This site on 6-carboxy-5,6,7,8-tetrahydropterin synthase, from a Planctomycetota bacterium, poses a problem of mixed chemistry. Small alanines, a leucine and a tyrosine lie among histidines, charged side chains and exposed backbone groups. A binder has to cover the greasy parts without leaving the polar ones buried and unpaired.

The target's sequence is: MRRFKYQASVKGTFAAAHNLVNYRGACERLHGHNYTVTLVVGTNSLNRFSMVADFRVLKDALRRAFEVLDHTYLNELPQFEGEQTTAERIAVVIADLVKPHLPQDVVLCEVRVCESEDCCVSYFPDEE

The starting binder, an 85-residue miniprotein, is: GLEPSELSLSDFDFEDDFEPLSYSYEKGKARLRVRNRRTGKTYDLAVRKLKSEPNSYLAISDEGLVIKMRRNPETGKLEIVEASQ

Computed backbone of the complex, before any changes:
């Protein structure tokens, strides 16, 4: 059974360079991805305009996260200090960056980060 | 090393598969346009200075191409160290 009666999602993309430090050395080369990010918010009660949230507000929250990440070398960002620049960590960083810009009456349900069409990670910040 | 705002197209001395076509710096954003000499495909890339390596820069596209560059101390020009997609 779903936790929320309604969910809304928006999608955006950003490009970044990164390298993972690997014991075997195979992932140490710099490379880039065009990441596709889906942001999902949920609620059980629609607002006075019969919406979960205005899609423009959700897209703006995502755009603000991309202002930090887009066309950067992720490894140098303070958000990744002491961590690998995996899709999992990117999803967590995006969740942290978008939360302050979301309407207070919705819950951030999921941040999904795809590093390619076929390779995606989902982070569920509301679930403990 | 030079900040991206201090670079110009003539600072890029690529002798490998990429030809620099244009460079601009506007509103804090540095952009380099290159052509792959073998395929003819052009790329638009954002240029950033690396914090961890003096005189090194990355050019990052939204199509997977990343070019690492370093200033040659003998010529003062930026040369490709590594390019990958």
């Amino acid at each position: 059974m779903r936790r929320f009666k309604y969910q809304a999602s928006v999608k955006g993309t950003f490009a970044a360079a990164h390298n993972l430090v690997n014991y075997r050395g195979a992932c140490e080369r710099l490379h880039g991805h065009n990441y596709t990010v889906t942001l999902v918010v949920g609620t059980n009660s629609l607002n006075r305009f019969s919406m979960v949230a205005d899609f423009r507000v959700l897209k703006d929250a995502l755009r603000r996260a991309f202002e930090v990440l887009d066309h950067t070398y992720l490894n140098e960002l303070p958000q990744f200090e002491g961590e690998q620049t995996t899709a999992e960590r990117i999803a967590v960083v995006i969740a942290d960056l978008v939360k302050p810009h979301l309407p207070q009456d919705v819950v951030l349900c999921e941040v999904r980060v795809c590093e390619s069409e076929d390779c995606c990670v989902s982070y569920f910040p509301d679930e403990e | 090393g030079l900040e991206p705002s201090e670079l110009s197209l003539s600072d890029f001395d690529f002798e490998d598969d990429f030809e620099p076509l244009s460079y601009s710096y506007e509103k804090g954003k540095a952009r380099l346009r290159v052509r792959n000499r073998r395929t003819g495909k052009t790329y638009d890339l954002a240029v950033r200075k690396l914090k961890s390596e003096p005189n090194s820069y990355l050019a990052i596209s939204d199509e997977g191409l990343v070019i690492k560059m370093r200033r040659n101390p003998e010529t003062g020009k930026l040369e490709i160290v590594e390019a990958s997609q």

All structures and binding outcomes here are computed, not measured. Every replacement is made in the binder, and each mutant is compared with the template, meaning the best design so far.

## Positions 50 and 83

Do L50S and A83V improve or worsen predicted binding? They worsen it. The binder's loop residue Leu50 rests against target Tyr73, whereas serine hydrogen-bonds to target Glu76. Position 83 makes no lasting contact either way. An exposed hydrogen bond may be poor payment for lost hydrophobic packing.

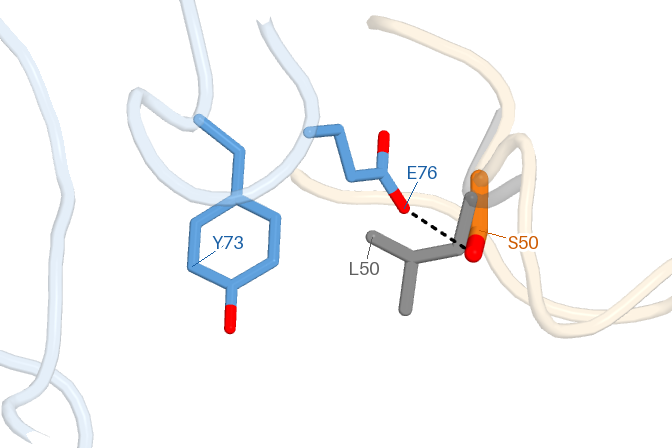
L50S beside target Tyr73 and Glu76, with the old side chain gray, the new one orange and target residues blue. These views use one predicted model apiece and draw its polar contacts as dashes; only those that persist from model to model count as bonds in the text.

## Positions 48 and 58

Gain, loss or no change from R48N with L58I? A predicted gain, and this becomes the template. On strand 3, Arg48 leans on target Thr72, while the shorter asparagine hydrogen-bonds to the backbone of target His71. On strand 4, isoleucine keeps leucine's contacts with target Leu30 and Tyr73, and its β-branching suits a strand. Either change could contribute.

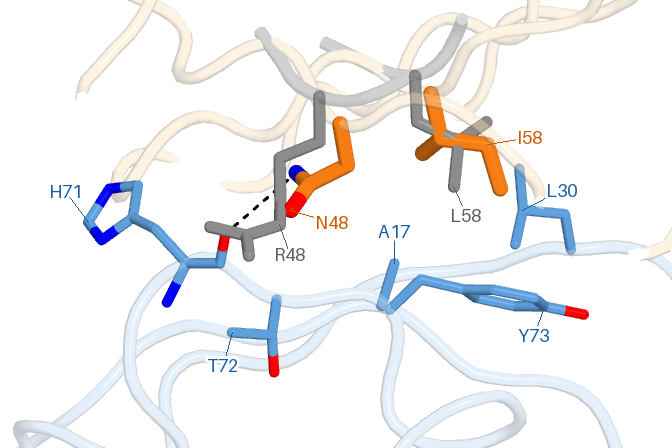
R48N and L58I with target Ala17, Leu30, His71, Thr72 and Tyr73.

## Positions 63 and 68

Does the E63K, K68D mutant retain less affinity than the template? Yes, it is predicted to. Loop position 63 only grazes target Asn34 with either charge. On strand 5, Asp68 presses against target Leu30, which lysine merely brushed, and binder Glu82 loses its hydrogen bond to that leucine's backbone. Binder Leu50 gains contact with target Glu76, apparently too little compensation.

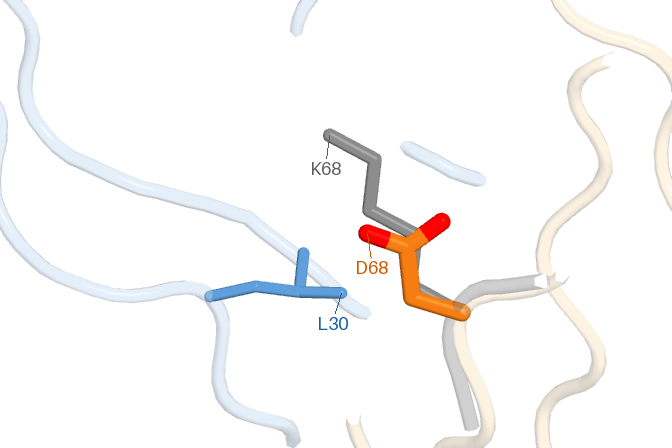
K68D beside target Leu30.

## Positions 58 and 62

Do I58V and D62N help or hurt? Neither; they look neutral in the model, so the template stays. Valine keeps target Leu30 but no longer reaches Tyr73. Loop residue 62 bonds to target Asn34 through its backbone, which asparagine supplies just as aspartate does.

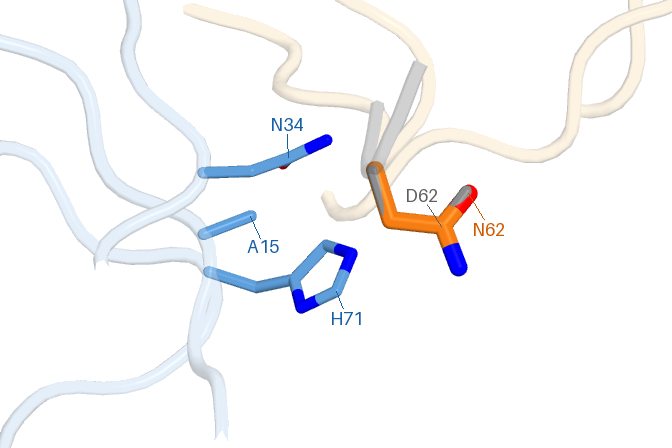
D62N with target Ala15, Asn34 and His71.

## Positions 50 and 58

What comes of L50G with I58T: gain, loss or no change? A large predicted loss, with no reliable placement of the binder. Both original side chains touch target Tyr73. Glycine removes one and threonine makes the other polar, probably dismantling a hydrophobic patch.

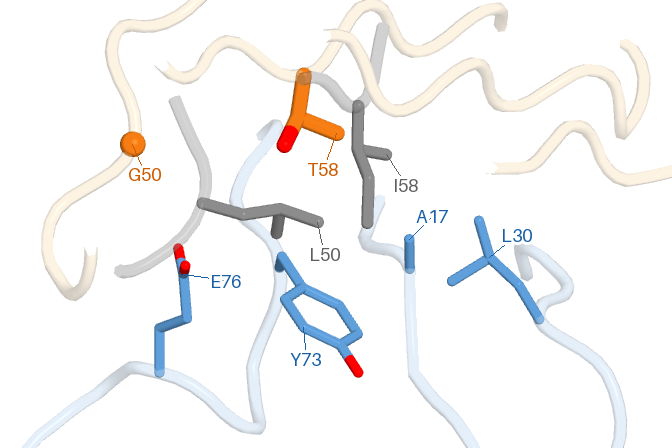
L50G and I58T with target Ala17, Leu30, Tyr73 and Glu76.

## Positions 60 and 61

Is affinity lower with I60A and S61M? Yes, far lower by prediction, and the docking becomes uncertain. Ile60, on strand 4, spans target Ala16, Ala17, His71 and Thr72, a space alanine is unlikely to fill. Methionine also adds bulk where loop residue Ser61 skims target Ala15, Asn34 and His71.

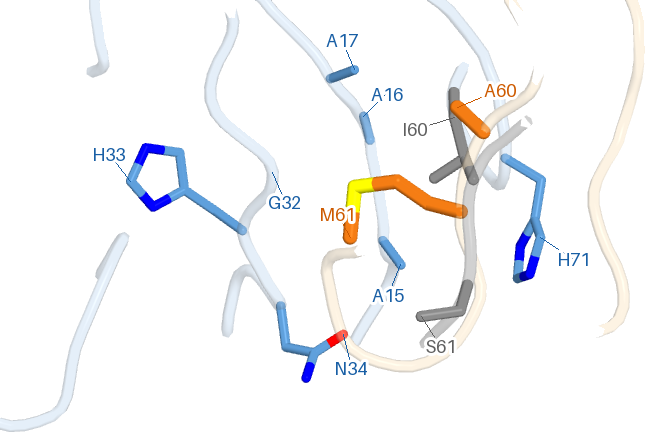
I60A and S61M with target Ala15 to Ala17, Gly32 to Asn34, and His71.

## Positions 48 and 84

Is modelled binding better or worse after N48S and S84I? Worse. Ser48 fails to keep asparagine's bond to the target's His71 backbone. On strand 6, Ile84 touches target Leu30 and His31 but gives up serine's bond to the Leu30 backbone, and binder Glu82 loses its own. The added packing seems not to repay these bonds.

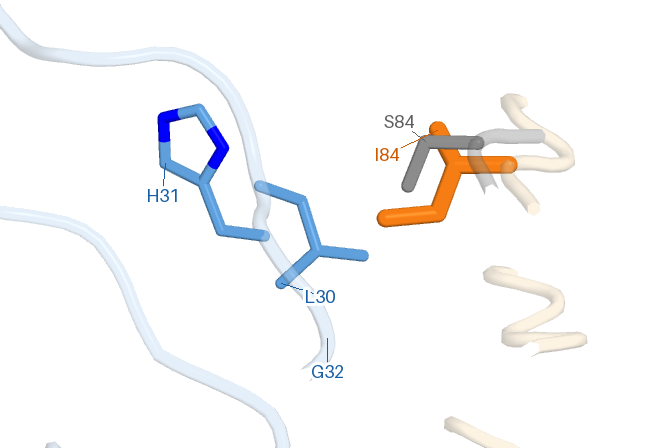
S84I with target Leu30, His31 and Gly32.

## Positions 46 and 68

Do A46P and K68R bring a gain, a loss or no change? A computed loss. Pro46 still contacts target His71, Arg68 settles against target Leu30, and binder Asp62 gains a hydrogen bond to His71. The contacts don't explain the decline, though proline, lacking a backbone NH, may disturb strand 3.

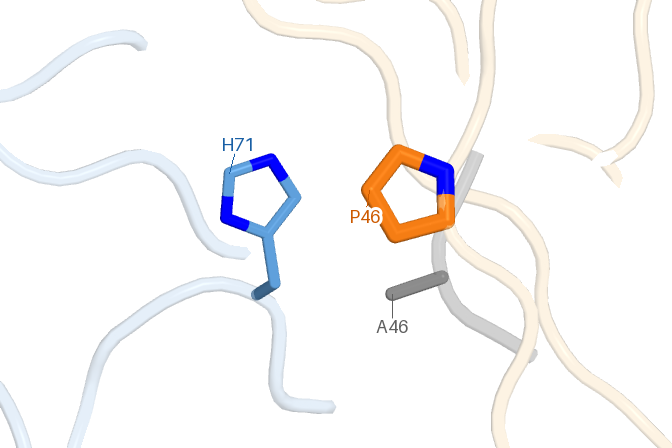
A46P beside target His71.

## Positions 46 and 62

Does the A46Y, D62S mutant hold less affinity? No, it is predicted to hold more, and becomes the template. The contact partners stay the same: residue 46 lies against target His71, and the backbone of residue 62 bonds to target Asn34. Tyrosine may cover the histidine more fully than alanine, and serine may sit more easily than a carboxylate.

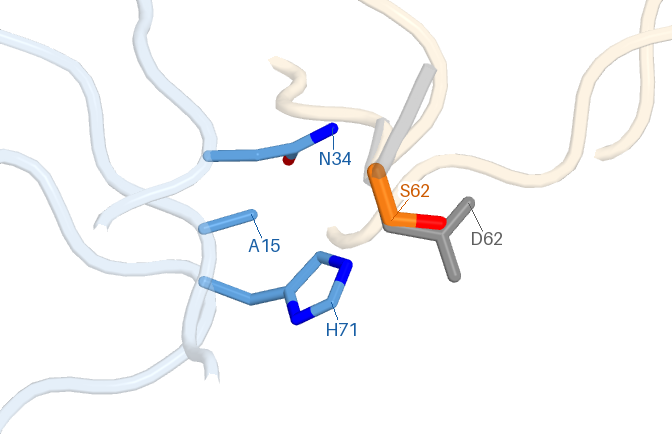
D62S with target Ala15, Asn34 and His71.

## Positions 51 and 58

Do K51Y and I58W strengthen or weaken predicted binding? They weaken it greatly, leaving no trustworthy pose. Loop residue Lys51 lies along target Glu76 and bonds to it through the backbone. Tyrosine removes a positive charge there, while tryptophan is plausibly too large for isoleucine's place against target Leu30 and Tyr73.

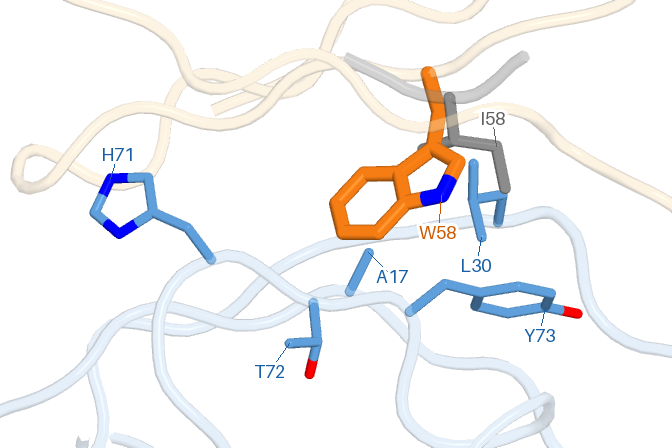
I58W with target Ala17, Leu30, His71, Thr72 and Tyr73.

## Positions 60 and 84

Gain, loss or no change from I60Y with S84T? A large predicted loss, again without a dependable pose. Threonine retains the hydroxyl that binder Ser84 offers the target's Leu30 backbone. Suspicion therefore falls more on tyrosine, whose ring may not fit where Ile60 meets the target's alanines.

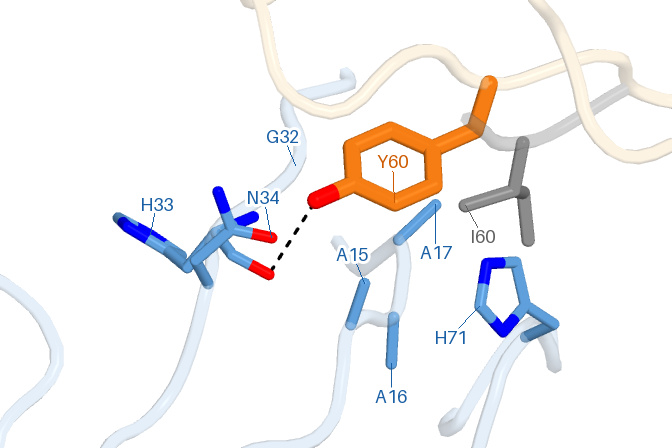
I60Y with target Ala15 to Ala17, Gly32 to Asn34, and His71.

## Positions 48 and 84 again

Does the N48P, S84A mutant retain less affinity? Yes, in the model. Neither new side chain can hydrogen-bond, so links to the target backbone at His71 and Leu30 vanish, leaving glancing contacts. Binder Lys51 also stops packing against target Glu76. New contacts from binder Leu50, Ser62 and Val66 apparently fall short of making up for this.

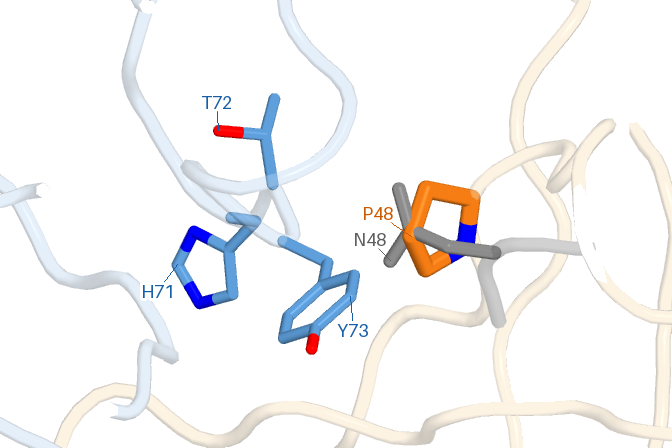
N48P with target His71, Thr72 and Tyr73.

## Positions 52 and 64

Do S52K and G64A improve or worsen predicted binding? They improve it, giving a new template. Loop residue 52 loses serine's side-chain bond to target Glu76 but keeps the backbone one, and Ala64, like glycine, makes no lasting contact. Binder Leu50 now also touches Glu76, and Ser62 hydrogen-bonds to target His71. Lysine's charge may suit the glutamate, although no salt bridge appears, and alanine may steady its loop.

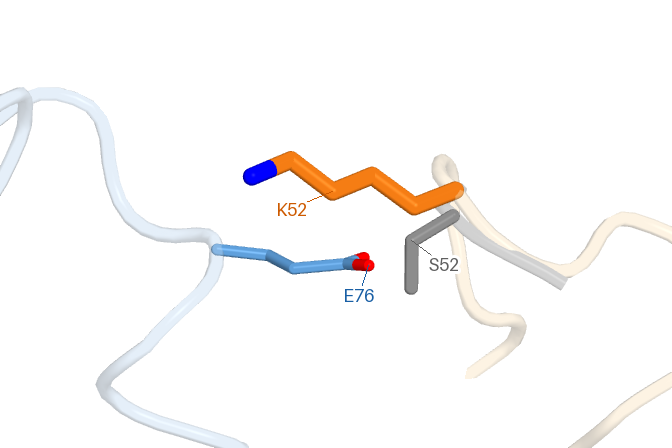
S52K beside target Glu76.

## Positions 58 and 82

Is I58L with E82D a gain, a loss or no change? A large computed loss. Leu58 still touches target Leu30 and Tyr73. On strand 6, the shorter Asp82 keeps glutamate's salt bridge to target Arg29 but loses the Leu30 backbone bond. Binder Leu50 slips off target Glu76, while Ser62 gains a backbone bond to target His71. These shifts hardly explain so large a drop.

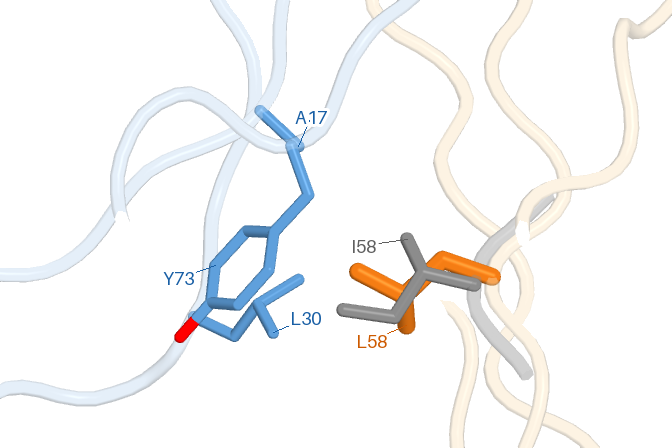
I58L with target Ala17, Leu30 and Tyr73.

## Positions 66 and 82

Is less affinity expected with V66A and E82D? Yes, less. Here Asp82 keeps both bonds, to target Arg29 and Leu30. On strand 5, Ala66 retains target Leu30 but loses valine's contact with Ala17, and binder Ile58 also parts from Leu30. Although binder Ser84 gains contact with target His31, thinner hydrophobic packing is the likely cost.

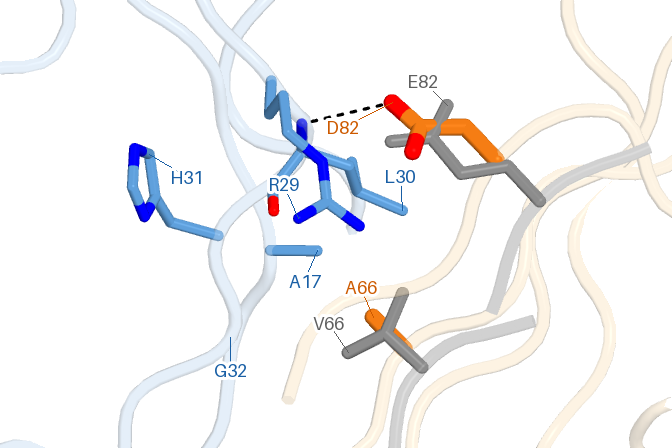
V66A and E82D with target Ala17 and Arg29 to Gly32.

## Positions 58 and 60

Do I58F and I60V help or hurt modelled binding? They hurt it badly. Phe58 keeps target Tyr73 but exchanges Leu30 for Thr72. Val60 loses target Ala17 and Thr72 while picking up Ala15. Both remain hydrophobic, which suggests that shape matters here too.

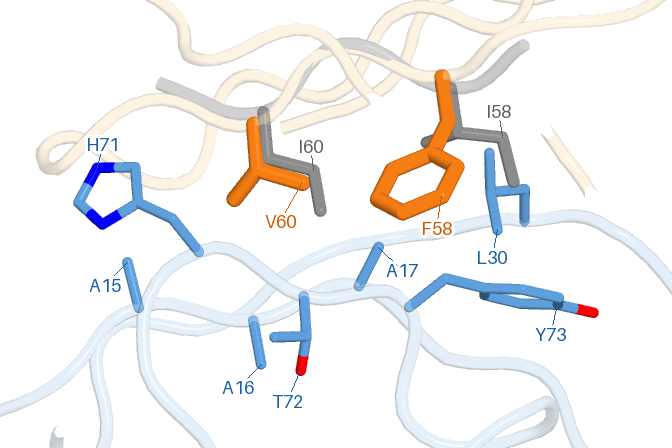
I58F and I60V with target Ala15 to Ala17, Leu30, and His71 to Tyr73.

## Positions 50 and 82

Gain, loss or no change from L50V with E82D? No predicted change, so the template stays. Val50 leaves target Tyr73 and only brushes Glu76. Asp82 keeps the salt bridge to target Arg29 without the Leu30 backbone bond, and binder Lys68 moves against Leu30. Since E82D is tolerated here, I58L and V66A look the likelier causes of the earlier losses.

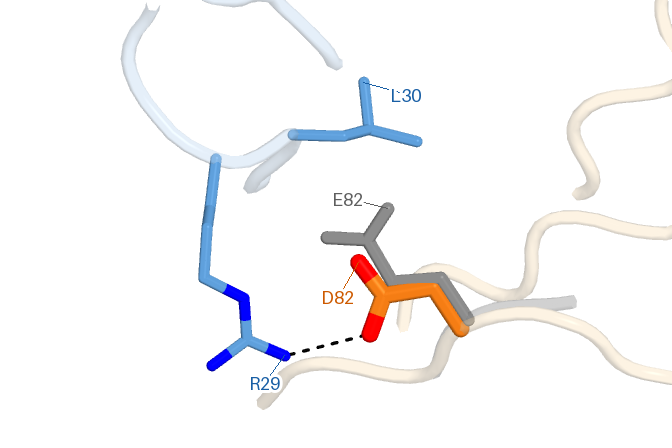
E82D with target Arg29 and Leu30.

## Positions 58 and 82 again

Does the I58L, E82M mutant retain less affinity? Yes, far less by prediction. Met82 touches target Leu30 but forms neither the Arg29 salt bridge nor the backbone bond. Leu58 keeps isoleucine's partners, yet both mutants restoring it fare badly, hinting that β-branching helps.

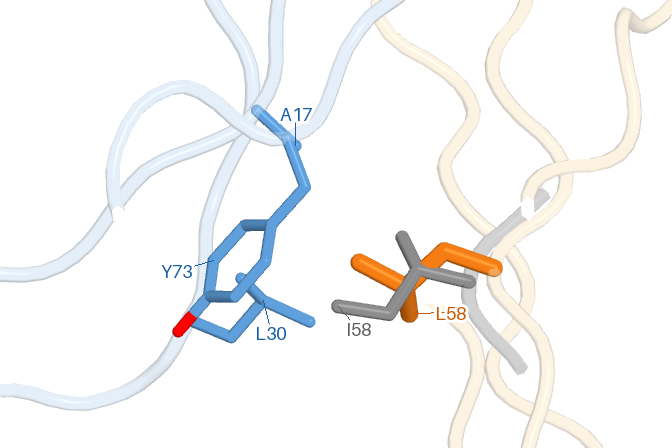
I58L with target Ala17, Leu30 and Tyr73.

## Positions 50 and 82 again

Do L50D and E82M improve or worsen predicted binding? They worsen it sharply. Asp50 replaces leucine's packing on target Tyr73 and Glu76 with a negative charge close to that glutamate. Met82 lies against target Arg29 and Leu30 without glutamate's polar bonds. Repulsion and a lost salt bridge probably compound each other.

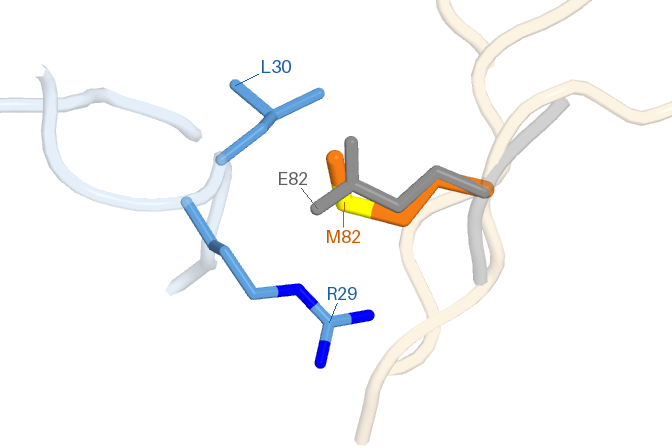
E82M with target Arg29 and Leu30.

## What the target asks of a binder

The best design carries A46Y, R48N, S52K, L58I, D62S and G64A. It is predicted to bind far better than the start, with a confidently modelled interface.

Its sequence is: GLEPSELSLSDFDFEDDFEPLSYSYEKGKARLRVRNRRTGKTYDLYVNKLKKEPNSYIAISSEALVIKMRRNPETGKLEIVEASQ

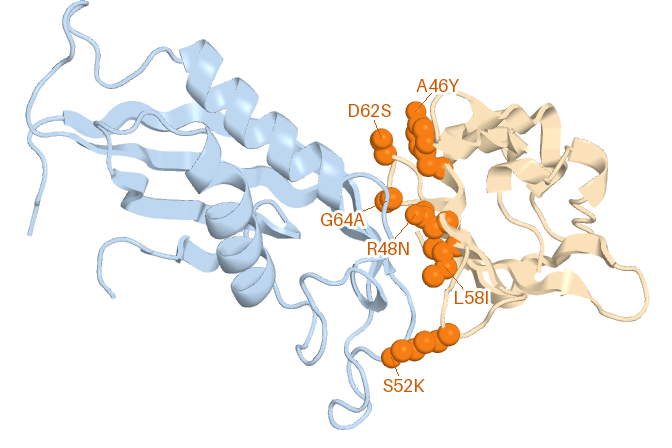
The final complex, with the target pale blue, the binder pale orange and side chains that differ from the start as orange spheres.

Because replacements come in pairs, preferences at single positions are inferences. The predictions favor a center of medium-sized, branched hydrophobic binder residues: Ile58 on target Leu30 and Tyr73, Ile60 across Ala16, Ala17, His71 and Thr72, and Val66 on Ala17 and Leu30. Binder position 50 does best as leucine or valine.

Around that center, they favor Asn48 bonding to the target's His71 backbone, with binder Tyr46 and Ser62 also meeting that histidine and Ser62 bonding to target Asn34. Binder Lys51 and Lys52 hold target Glu76 through backbone hydrogen bonds, and an acid at 82 pairs with target Arg29.

The predictions discourage aromatic rings at binder positions 58 and 60, smaller side chains at 60 and 66, proline in strand 3, a negative charge near target Glu76, and trading the polar bonds of binder residues 48 and 82 for packing alone.